Designing an antibody Fv against UPF0102 protein KDJ52_23890

The target is UPF0102 protein KDJ52_23890 from an Anaerolineae bacterium. Its site spans a stretch of beta strands, the end of a helix and the proline-rich loop that follows.

Target sequence: MDSRKQTGQQGEDIAAGYFIERGFHILDRNWRCPTGELDIVMEQGDILIFVEVRTRRGQRYGTAEESITPGKQARLIELAHSYIQQVQPPHRQWRIDIAAVRLGHGSPQINHLENAIGW

Starting Fv: VH: QVQLVQSGGEVKKPGASVKVSCKASGYSFAYLDISWVRQAPGQGLEWMGWIAPSIGETKYAQKVQGRVSMTIDTHTSTANMELRSLRSDDTAVYYCAKVHSFRPSGRTLWQIGVWGQGTTVTVSS VL: DVVMTQSPLSLPVTLGQPASISCRSSQSLVYDGGDTFLSWFQQRPGQSPRRLIYKVSNRASGVPDRFSGSGSGTDFTLKISRVEAEDVGVYYCMQGTHAPITFGGGTKVEIK

Computed backbone of the complex, before any changes:
């Protein structure tokens, strides 16, 4: 059993529920291609949103834990383009967000960072 | 890239049923929204319906309403279409196709992406 | 249901010459505030359809740039700038703006 995969899956489920409650429409989850995986693809209005879900088990939830390396940022941008090429969605704009999920005592906590990757 | 691989061709008698399967592989989608389209010999494409878990919808074309059932098995990434009470004019190639649905302002819009290779169903006595 | 009407039904062409296919819808395919979901598919002899054009004018991945789409409202066109032998087949338009999706009757492109 891989507890890291179970923790990551739990965090994704929580993030998906969080976004659904806030009126986002989930289009896809765990979309894979040869260069990696997109955790959540969702839409709101004419904006396509790719969400990288970061799940931590612990007491502290900080900006440093929400940081993505430059290499990971580049890979997420490449994945977004790959999705757009394959699916060819109708949206005029897109962005990449981070959902930082903290598991611990009580209810999970989520910090949603809009447009956190790319320019 | 996504590939849709369909079950093999079948020969059936009038009154029987047929079940055509469509398995997705390659890219992974959480929602396997699938449209079924058939093509009689020498004819154009005829939409039969779709099953779209992403929006919680199953819809059948009026011509086959009551005779068709469409399901998704998420564990195997497989869509199935069953057509019952077969008639000779159901002889066709049956295609599955990946559907993408979007609701940018609440109204659902559709695209069809990749198609399966087709399954020939021949209905003859 | 939206009726999609294609013309011509059959289009014999000479290799290297242009080809043009018309598709008309019984209702406007303009979606308020959004794009028009009009697609073109190619079905080569003995093969399943493949997507050529989506949202009126965008080429799908791997589609040669000799294929182009245009149009608006109810009137749409697929053009092939220089027909090649591999372009033989039947071309279908499809609208995804209105439920249910509907297809045109097809246009058969042949080399004469």
């Amino acid at each position: 059993m891989d507890s890291r995969k179970q923790t990551g899956q739990q965090g994704e489920d929580i993030a998906a529920g969080y976004f659904i409650e806030r009126g986002f429409h989930i289009l896809d989850r765990n979309w894979r291609c040869p260069t990696g995986e997109l955790d959540i693809v969702m839409e709101q209005g004419d904006i396509l949103i790719f969400v990288e879900v970061r799940t931590r088990r612990g007491q502290r939830y900080g900006t440093a834990e929400e940081s993505i390396t430059p290499g990971k940022q580049a890979r997420l941008i490449e994945l977004a383009h790959s999705y757009i090429q394959q699916v060819q969605p109708p949206h005029r704009q897109w962005r990449i967000d981070i959902a930082a999920v903290r598991l611990g005592h009580g209810s999970p906590q989520i910090n949603h960072l809009e447009n956190a990757i790319g320019w | 890239q996504v590939q849709l691989v369909q079950s093999g061709g079948e020969v059936k008698k009038p009154g029987a049923s047929v079940k055509v399967s469509c398995k997705a592989s390659g890219y992974s989608f959480a929602y396997l929204d699938i449209s079924w389209v058939r093509q009689a010999p020498g004819q154009g494409l005829e939409w039969m319906g779709w099953i779209a878990p992403s929006i919680g919808e199953t819809k059948y074309a009026q011509k086959v309403q009551g005779r068709v059932s469409m399901t998704i098995d998420t564990h195997t990434s497989t869509a199935n279409m069953e057509l019952r009470s077969l008639r000779s004019d159901d002889t066709a190639v049956y295609y599955c196709a990946k559907v993408h649905s979007f609701r940018p302002s609440g109204r659902t819009l559709w695209q069809i992406g990749v198609w399966g290779q087709g399954t020939t169903v021949t209905v003859s006595s | 249901d939206v009726v999609m009407t294609q013309s011509p039904l059959s289009l014999p062409v000479t290799l290297g010459q242009p080809a043009s296919i018309s598709c008309r819808s019984s209702q406007s395919l303009v979606y308020d505030g959004g794009d028009t979901f009009l697609s073109w598919f190619q079905q080569r002899p003995g093969q399943s359809p493949r997507r050529l054009i989506y949202k009126v004018s965008n080429r799908a991945s791997g589609v040669p740039d000799r294929f182009s789409g245009s149009g608006s409202g109810t009137d749409f066109t697929l053009k092939i700038s220089r027909v090649e032998a591999e372009d033989v087949g039947v071309y279908y338009c499809m609208q995804g703006t209105h439920a249910p999706i509907t297809f045109g009757g097809g246009t058969k492109v042949e080399i004469k």

All structures and binding outcomes here are computed, and would need experiments to confirm them. Antibody residues are marked heavy or light and numbered sequentially along each chain; residues with no chain label belong to the target. Each variant is compared with the baseline, the best design so far.

How does predicted affinity change with light G33N?

Prediction: It rises. The glycine in CDR-L1 has no lasting contact with the target, whereas the asparagine hydrogen-bonds to R92 through its backbone. The new side chain may therefore help indirectly, by settling a flexible loop. This variant becomes the baseline.

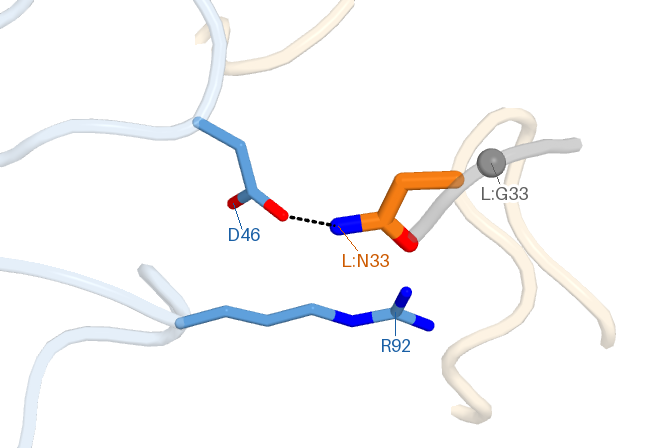
Light G33N near D46 and R92, with the old residue in gray, the new one in orange and target residues in blue. Only one of the repeated predictions is pictured each time, with dashes for its possible hydrogen bonds; the text counts only contacts that most of the models share.

With heavy F102D and light Y54T, is binding tightened or loosened?

Prediction: Greatly loosened, by the look of it. Heavy F102, in CDR-H3, rests against L27, P89, P90 and H91, while light Y54, in the framework, lies against Q88. The variant cannot be placed reliably on the target. A charged aspartate probably suits that largely nonpolar patch poorly, though the shorter threonine may share the blame. Neither is kept.

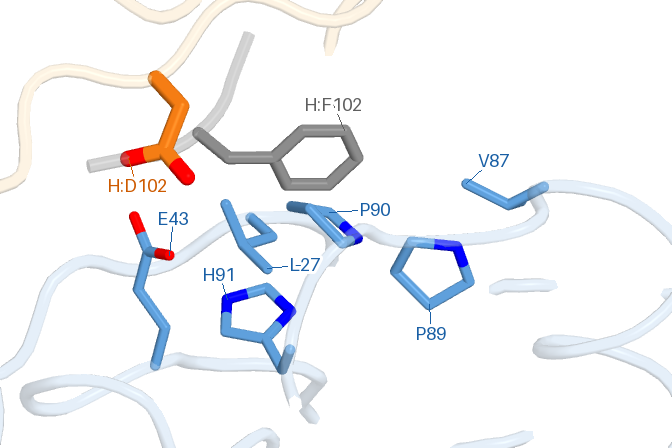
Heavy F102D, overlaid on the baseline pose, with L27, P89, P90 and H91.

Does light F37W damage binding to the target?

Prediction: It does; binding suffers. Either ring at this CDR-L1 position meets P90. Heavy P104 gains contact with P90 and heavy Q111 bonds to the V87 backbone, but light K55 loses its hydrogen bond to the P90 backbone and heavy V2 leaves Q86. The larger ring may displace its neighbours, and phenylalanine stays.

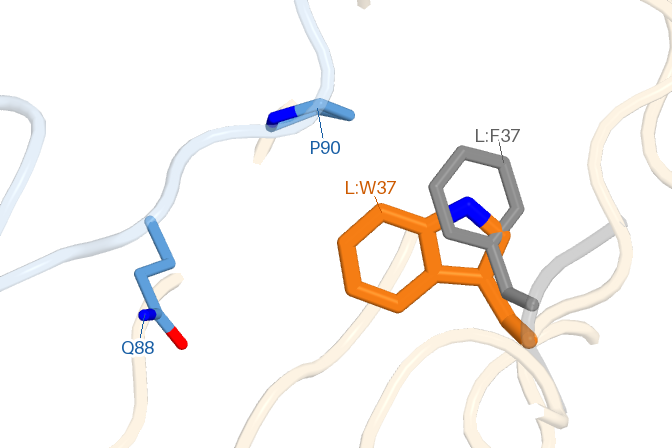
Light F37W beside Q88 and P90.

Does light G34P raise binding?

Prediction: It doesn't; it lowers it. This CDR-L1 glycine only grazes R92, and proline makes no consistent contact. Heavy Q111 also loses its hydrogen bond to the Q88 backbone. Proline may restrict the loop to a less suitable shape, and the baseline keeps glycine.

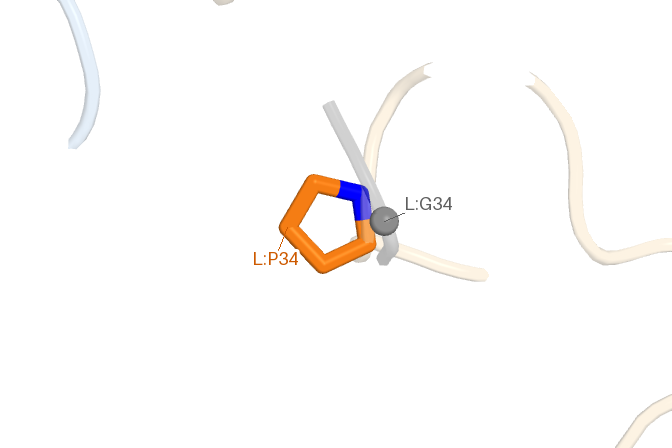
Light G34P, with the earlier binder overlaid on the new pose and no target residue near enough to draw.

Should the variant with heavy F102S and light N33D be considered a downgrade from the baseline?

Prediction: Yes, a large downgrade. No dependable complex emerges. Serine removes the ring that covers L27 and P89 to H91, while aspartate replaces the residue whose backbone bonds to R92. Lost nonpolar packing is a plausible cause, but the effects cannot be separated. Both substitutions are dropped.

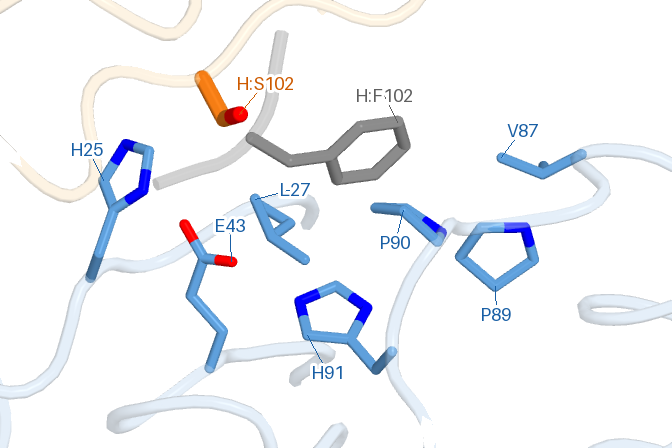
Heavy F102S, overlaid on the baseline pose, with L27, P89, P90 and H91.

What is the binding outcome of heavy L109W?

Prediction: Severely impaired binding. The CDR-H3 leucine sits against P90, and with tryptophan the binding arrangement becomes uncertain. Heavy F102 and light F37 also flank that proline, so there may be too little room for an indole. Leucine remains.

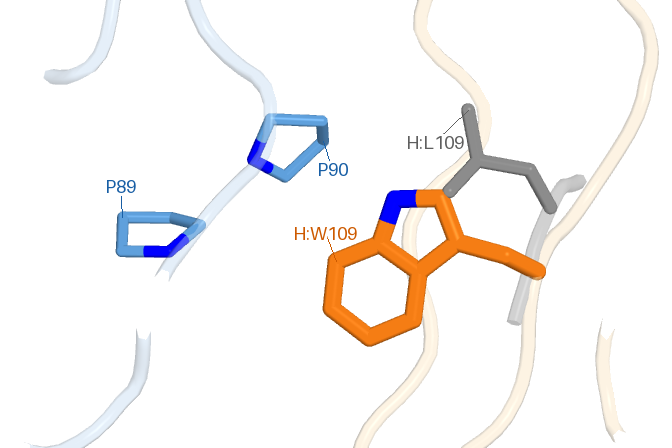
Heavy L109W beside P89 and P90.

What change in predicted affinity results from heavy F29L?

Prediction: It falls sharply. The CDR-H1 phenylalanine lies against D28, and the leucine variant has no trustworthy placement. That contact hardly explains so large a loss; the ring may also support its own loop. The baseline is unchanged.

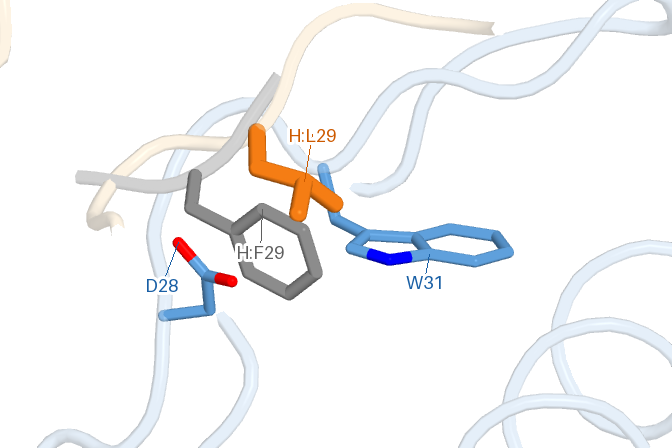
Heavy F29L, overlaid on the baseline pose, with D28 and W31.

Do heavy L32I and heavy H100Y together tighten or loosen binding?

Prediction: They appear to tighten it. Heavy position 32, in CDR-H1, makes no persistent target contact with either side chain. In CDR-H3, heavy H100 touches V87, and tyrosine keeps that contact while also packing against D28 and hydrogen-bonding to it. A ring tipped with a hydroxyl plausibly suits this meeting of nonpolar and acidic residues, although neither substitution can be credited alone.

Elsewhere, heavy Q1 gains a backbone-to-backbone hydrogen bond with R32, and heavy Y31 reaches I20 and R29. Heavy V2 leaves Q86, heavy Y27 leaves W31, and light K55 loses its bond to the P90 backbone. Both substitutions join light G33N in the baseline.

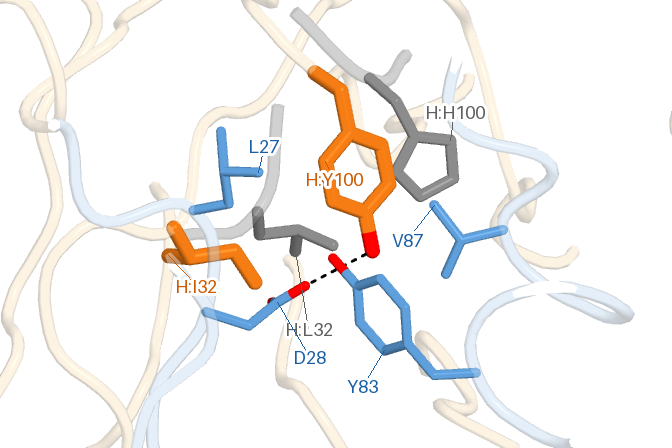
Heavy H100Y and heavy L32I, shown with L27, D28, Y83 and V87.

Is binding damaged by heavy P104H with light N33Y?

Prediction: It is; binding suffers badly. Heavy P104, in CDR-H3, touches D46 and P90 and pairs its backbone with that of D46. Light N33 lies against R92 and bonds to it through its own backbone. The variant's position on the target is unresolved, so crowding by either larger side chain and loss of proline's rigidity are only possible explanations. Neither substitution is carried forward.

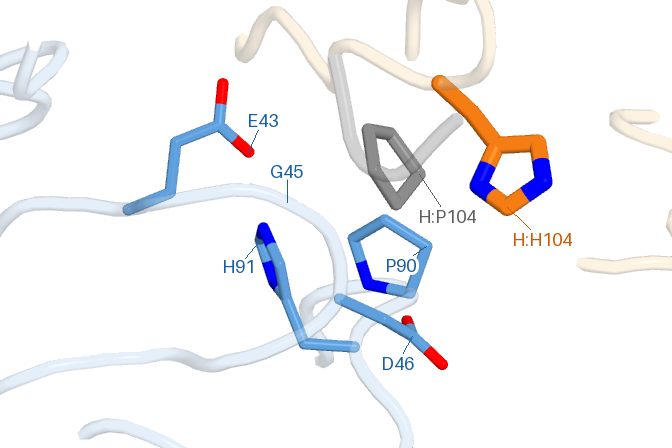
Heavy P104H, overlaid on the baseline pose, with E43, G45, D46 and P90.

Does combining heavy S54H with heavy L109W raise binding?

Prediction: It doesn't; it lowers it greatly. In the baseline, heavy S54 in CDR-H2 hydrogen-bonds to H25, and heavy L109 meets P90. The variant yields no reliable complex. Heavy L109W alone does similar harm on the earlier baseline, so this says little about the histidine. Both are set aside.

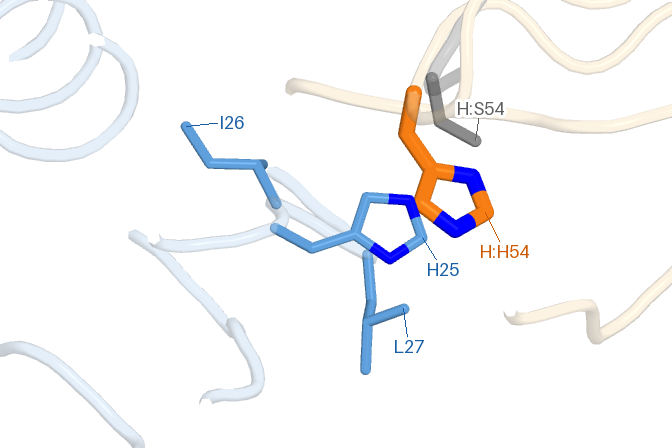
Heavy S54H, overlaid on the baseline pose, with H25, I26 and L27.

Is the variant with heavy S54P and light Y54R a downgrade from the baseline?

Prediction: Yes, a steep one. Heavy S54 bonds to H25, and light Y54 both packs against Q88 and hydrogen-bonds to it. Proline has no hydroxyl, and arginine trades an aromatic ring for a flexible, charged chain. Either could be responsible, but the modelled complex is too uncertain to tell. The baseline stands.

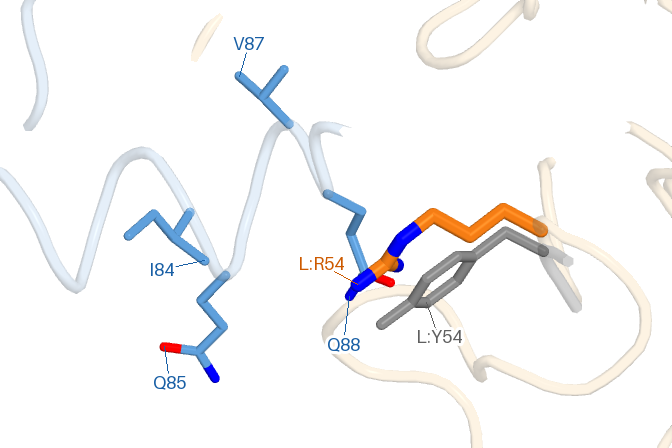
Light Y54R, overlaid on the baseline pose, with Q85, V87 and Q88.

How would you characterise the binding outcome of heavy F102Y with light Y54F?

Prediction: Impaired binding. Heavy Y102 still covers L27, P89, P90 and H91. Light F54 stays against Q88 but no longer hydrogen-bonds to it. The cost may come from that missing bond, from adding a hydroxyl at a nonpolar patch, or from both. The original rings are retained.

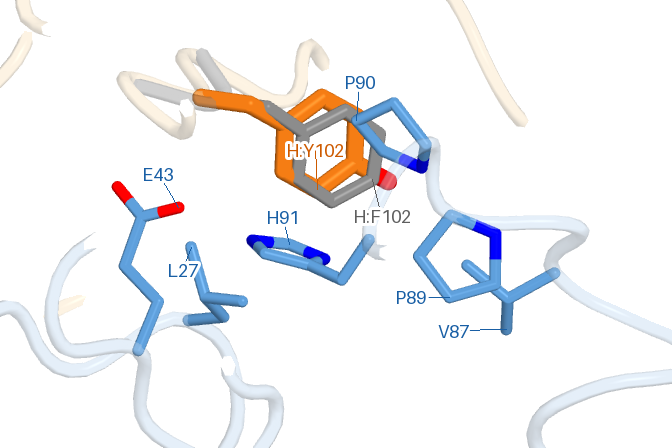
Heavy F102Y among L27, P89, P90 and H91.

What happens to predicted affinity with heavy F29V and heavy Y100H?

Prediction: It falls. Heavy F29 only brushes R29 in this baseline, and valine has no stable contact. Heavy H100 keeps the V87 contact and the hydrogen bond to D28, so that bond does not require tyrosine, but the packing against D28 goes. Heavy S101 gains a backbone bond to H25, while heavy Y31 leaves I20 and heavy P104 loses its backbone bond with D46. The result fits a benefit from tyrosine's larger ring without isolating it. Neither substitution is kept.

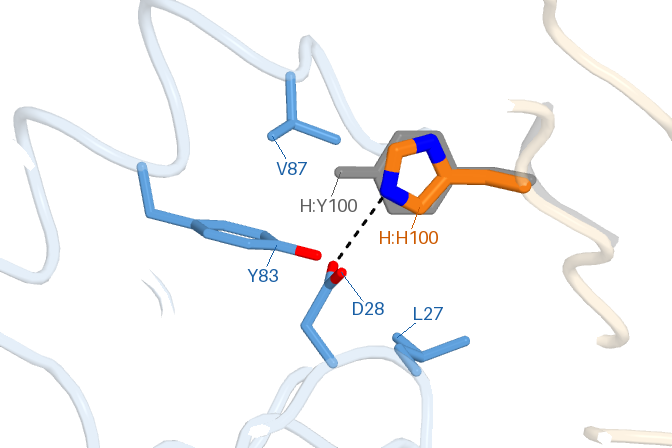
Heavy Y100H with L27, D28, Y83 and V87.

With heavy L109V and light D35N, is binding tightened or loosened?

Prediction: Much loosened, it seems. The shorter valine gives up leucine's contact with P90. In CDR-L1, neutral asparagine loses the aspartate's salt bridge with R92 and bonds instead to the P90 backbone, as light N33 now also does. These new bonds apparently cannot offset the losses, though each substitution's share is unknown. The baseline holds.

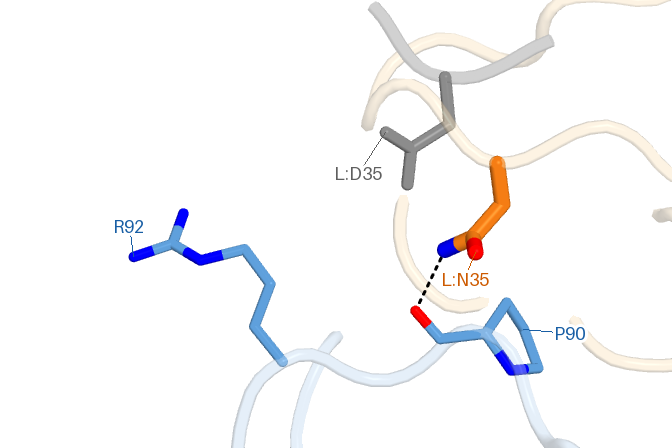
Light D35N beside P90 and R92.

Does heavy F102W damage binding?

Prediction: It does; binding suffers. Tryptophan meets L27, P89, P90 and H91 just as phenylalanine does, but heavy Q111 loses its hydrogen bond to the Q88 backbone. The extra bulk may nudge CDR-H3 without reaching anything new. Phenylalanine stays.

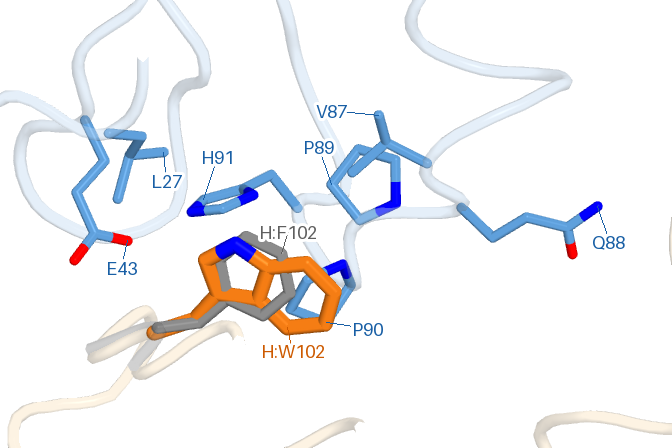
Heavy F102W among L27, Q88, P89, P90 and H91.

The best design overall carries light G33N, heavy L32I and heavy H100Y. It is predicted to bind far better than the starting Fv, and its interface is modelled with confidence.

Final Fv: VH: QVQLVQSGGEVKKPGASVKVSCKASGYSFAYIDISWVRQAPGQGLEWMGWIAPSIGETKYAQKVQGRVSMTIDTHTSTANMELRSLRSDDTAVYYCAKVYSFRPSGRTLWQIGVWGQGTTVTVSS VL: DVVMTQSPLSLPVTLGQPASISCRSSQSLVYDNGDTFLSWFQQRPGQSPRRLIYKVSNRASGVPDRFSGSGSGTDFTLKISRVEAEDVGVYYCMQGTHAPITFGGGTKVEIK

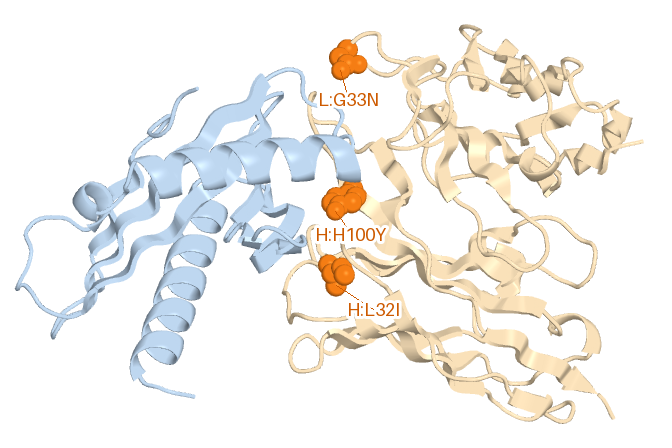
The final complex, with the target in pale blue, the Fv in pale orange and side chains that differ from the start as orange spheres.

The predictions favor a binder that surrounds the target's proline-rich loop with closely fitted nonpolar side chains: phenylalanine at heavy 102 over L27 and P89 to H91, with heavy P104, heavy L109 and light F37 around P90. On either side they favor polar partners, namely tyrosine at light 54 for Q88, heavy Q111 for the V87 and Q88 backbone, and aspartate at light 35 with asparagine at light 33 for R92. Along the strands, the favored design has tyrosine at heavy 100 spanning D28 and V87, accompanied by isoleucine at heavy 32, with heavy Y31 against I26 and R29 and a small hydrogen-bonding serine at heavy 54 facing H25.

Single substitutions argue against tryptophan at heavy 102, heavy 109 or light 37, proline at light 34, and leucine at heavy 29. With less certainty, because the evidence comes from paired substitutions, the predictions also disfavor small polar residues at heavy 102, a shorter side chain at heavy 109, and giving up the hydroxyl at light 54 or the negative charge at light 35.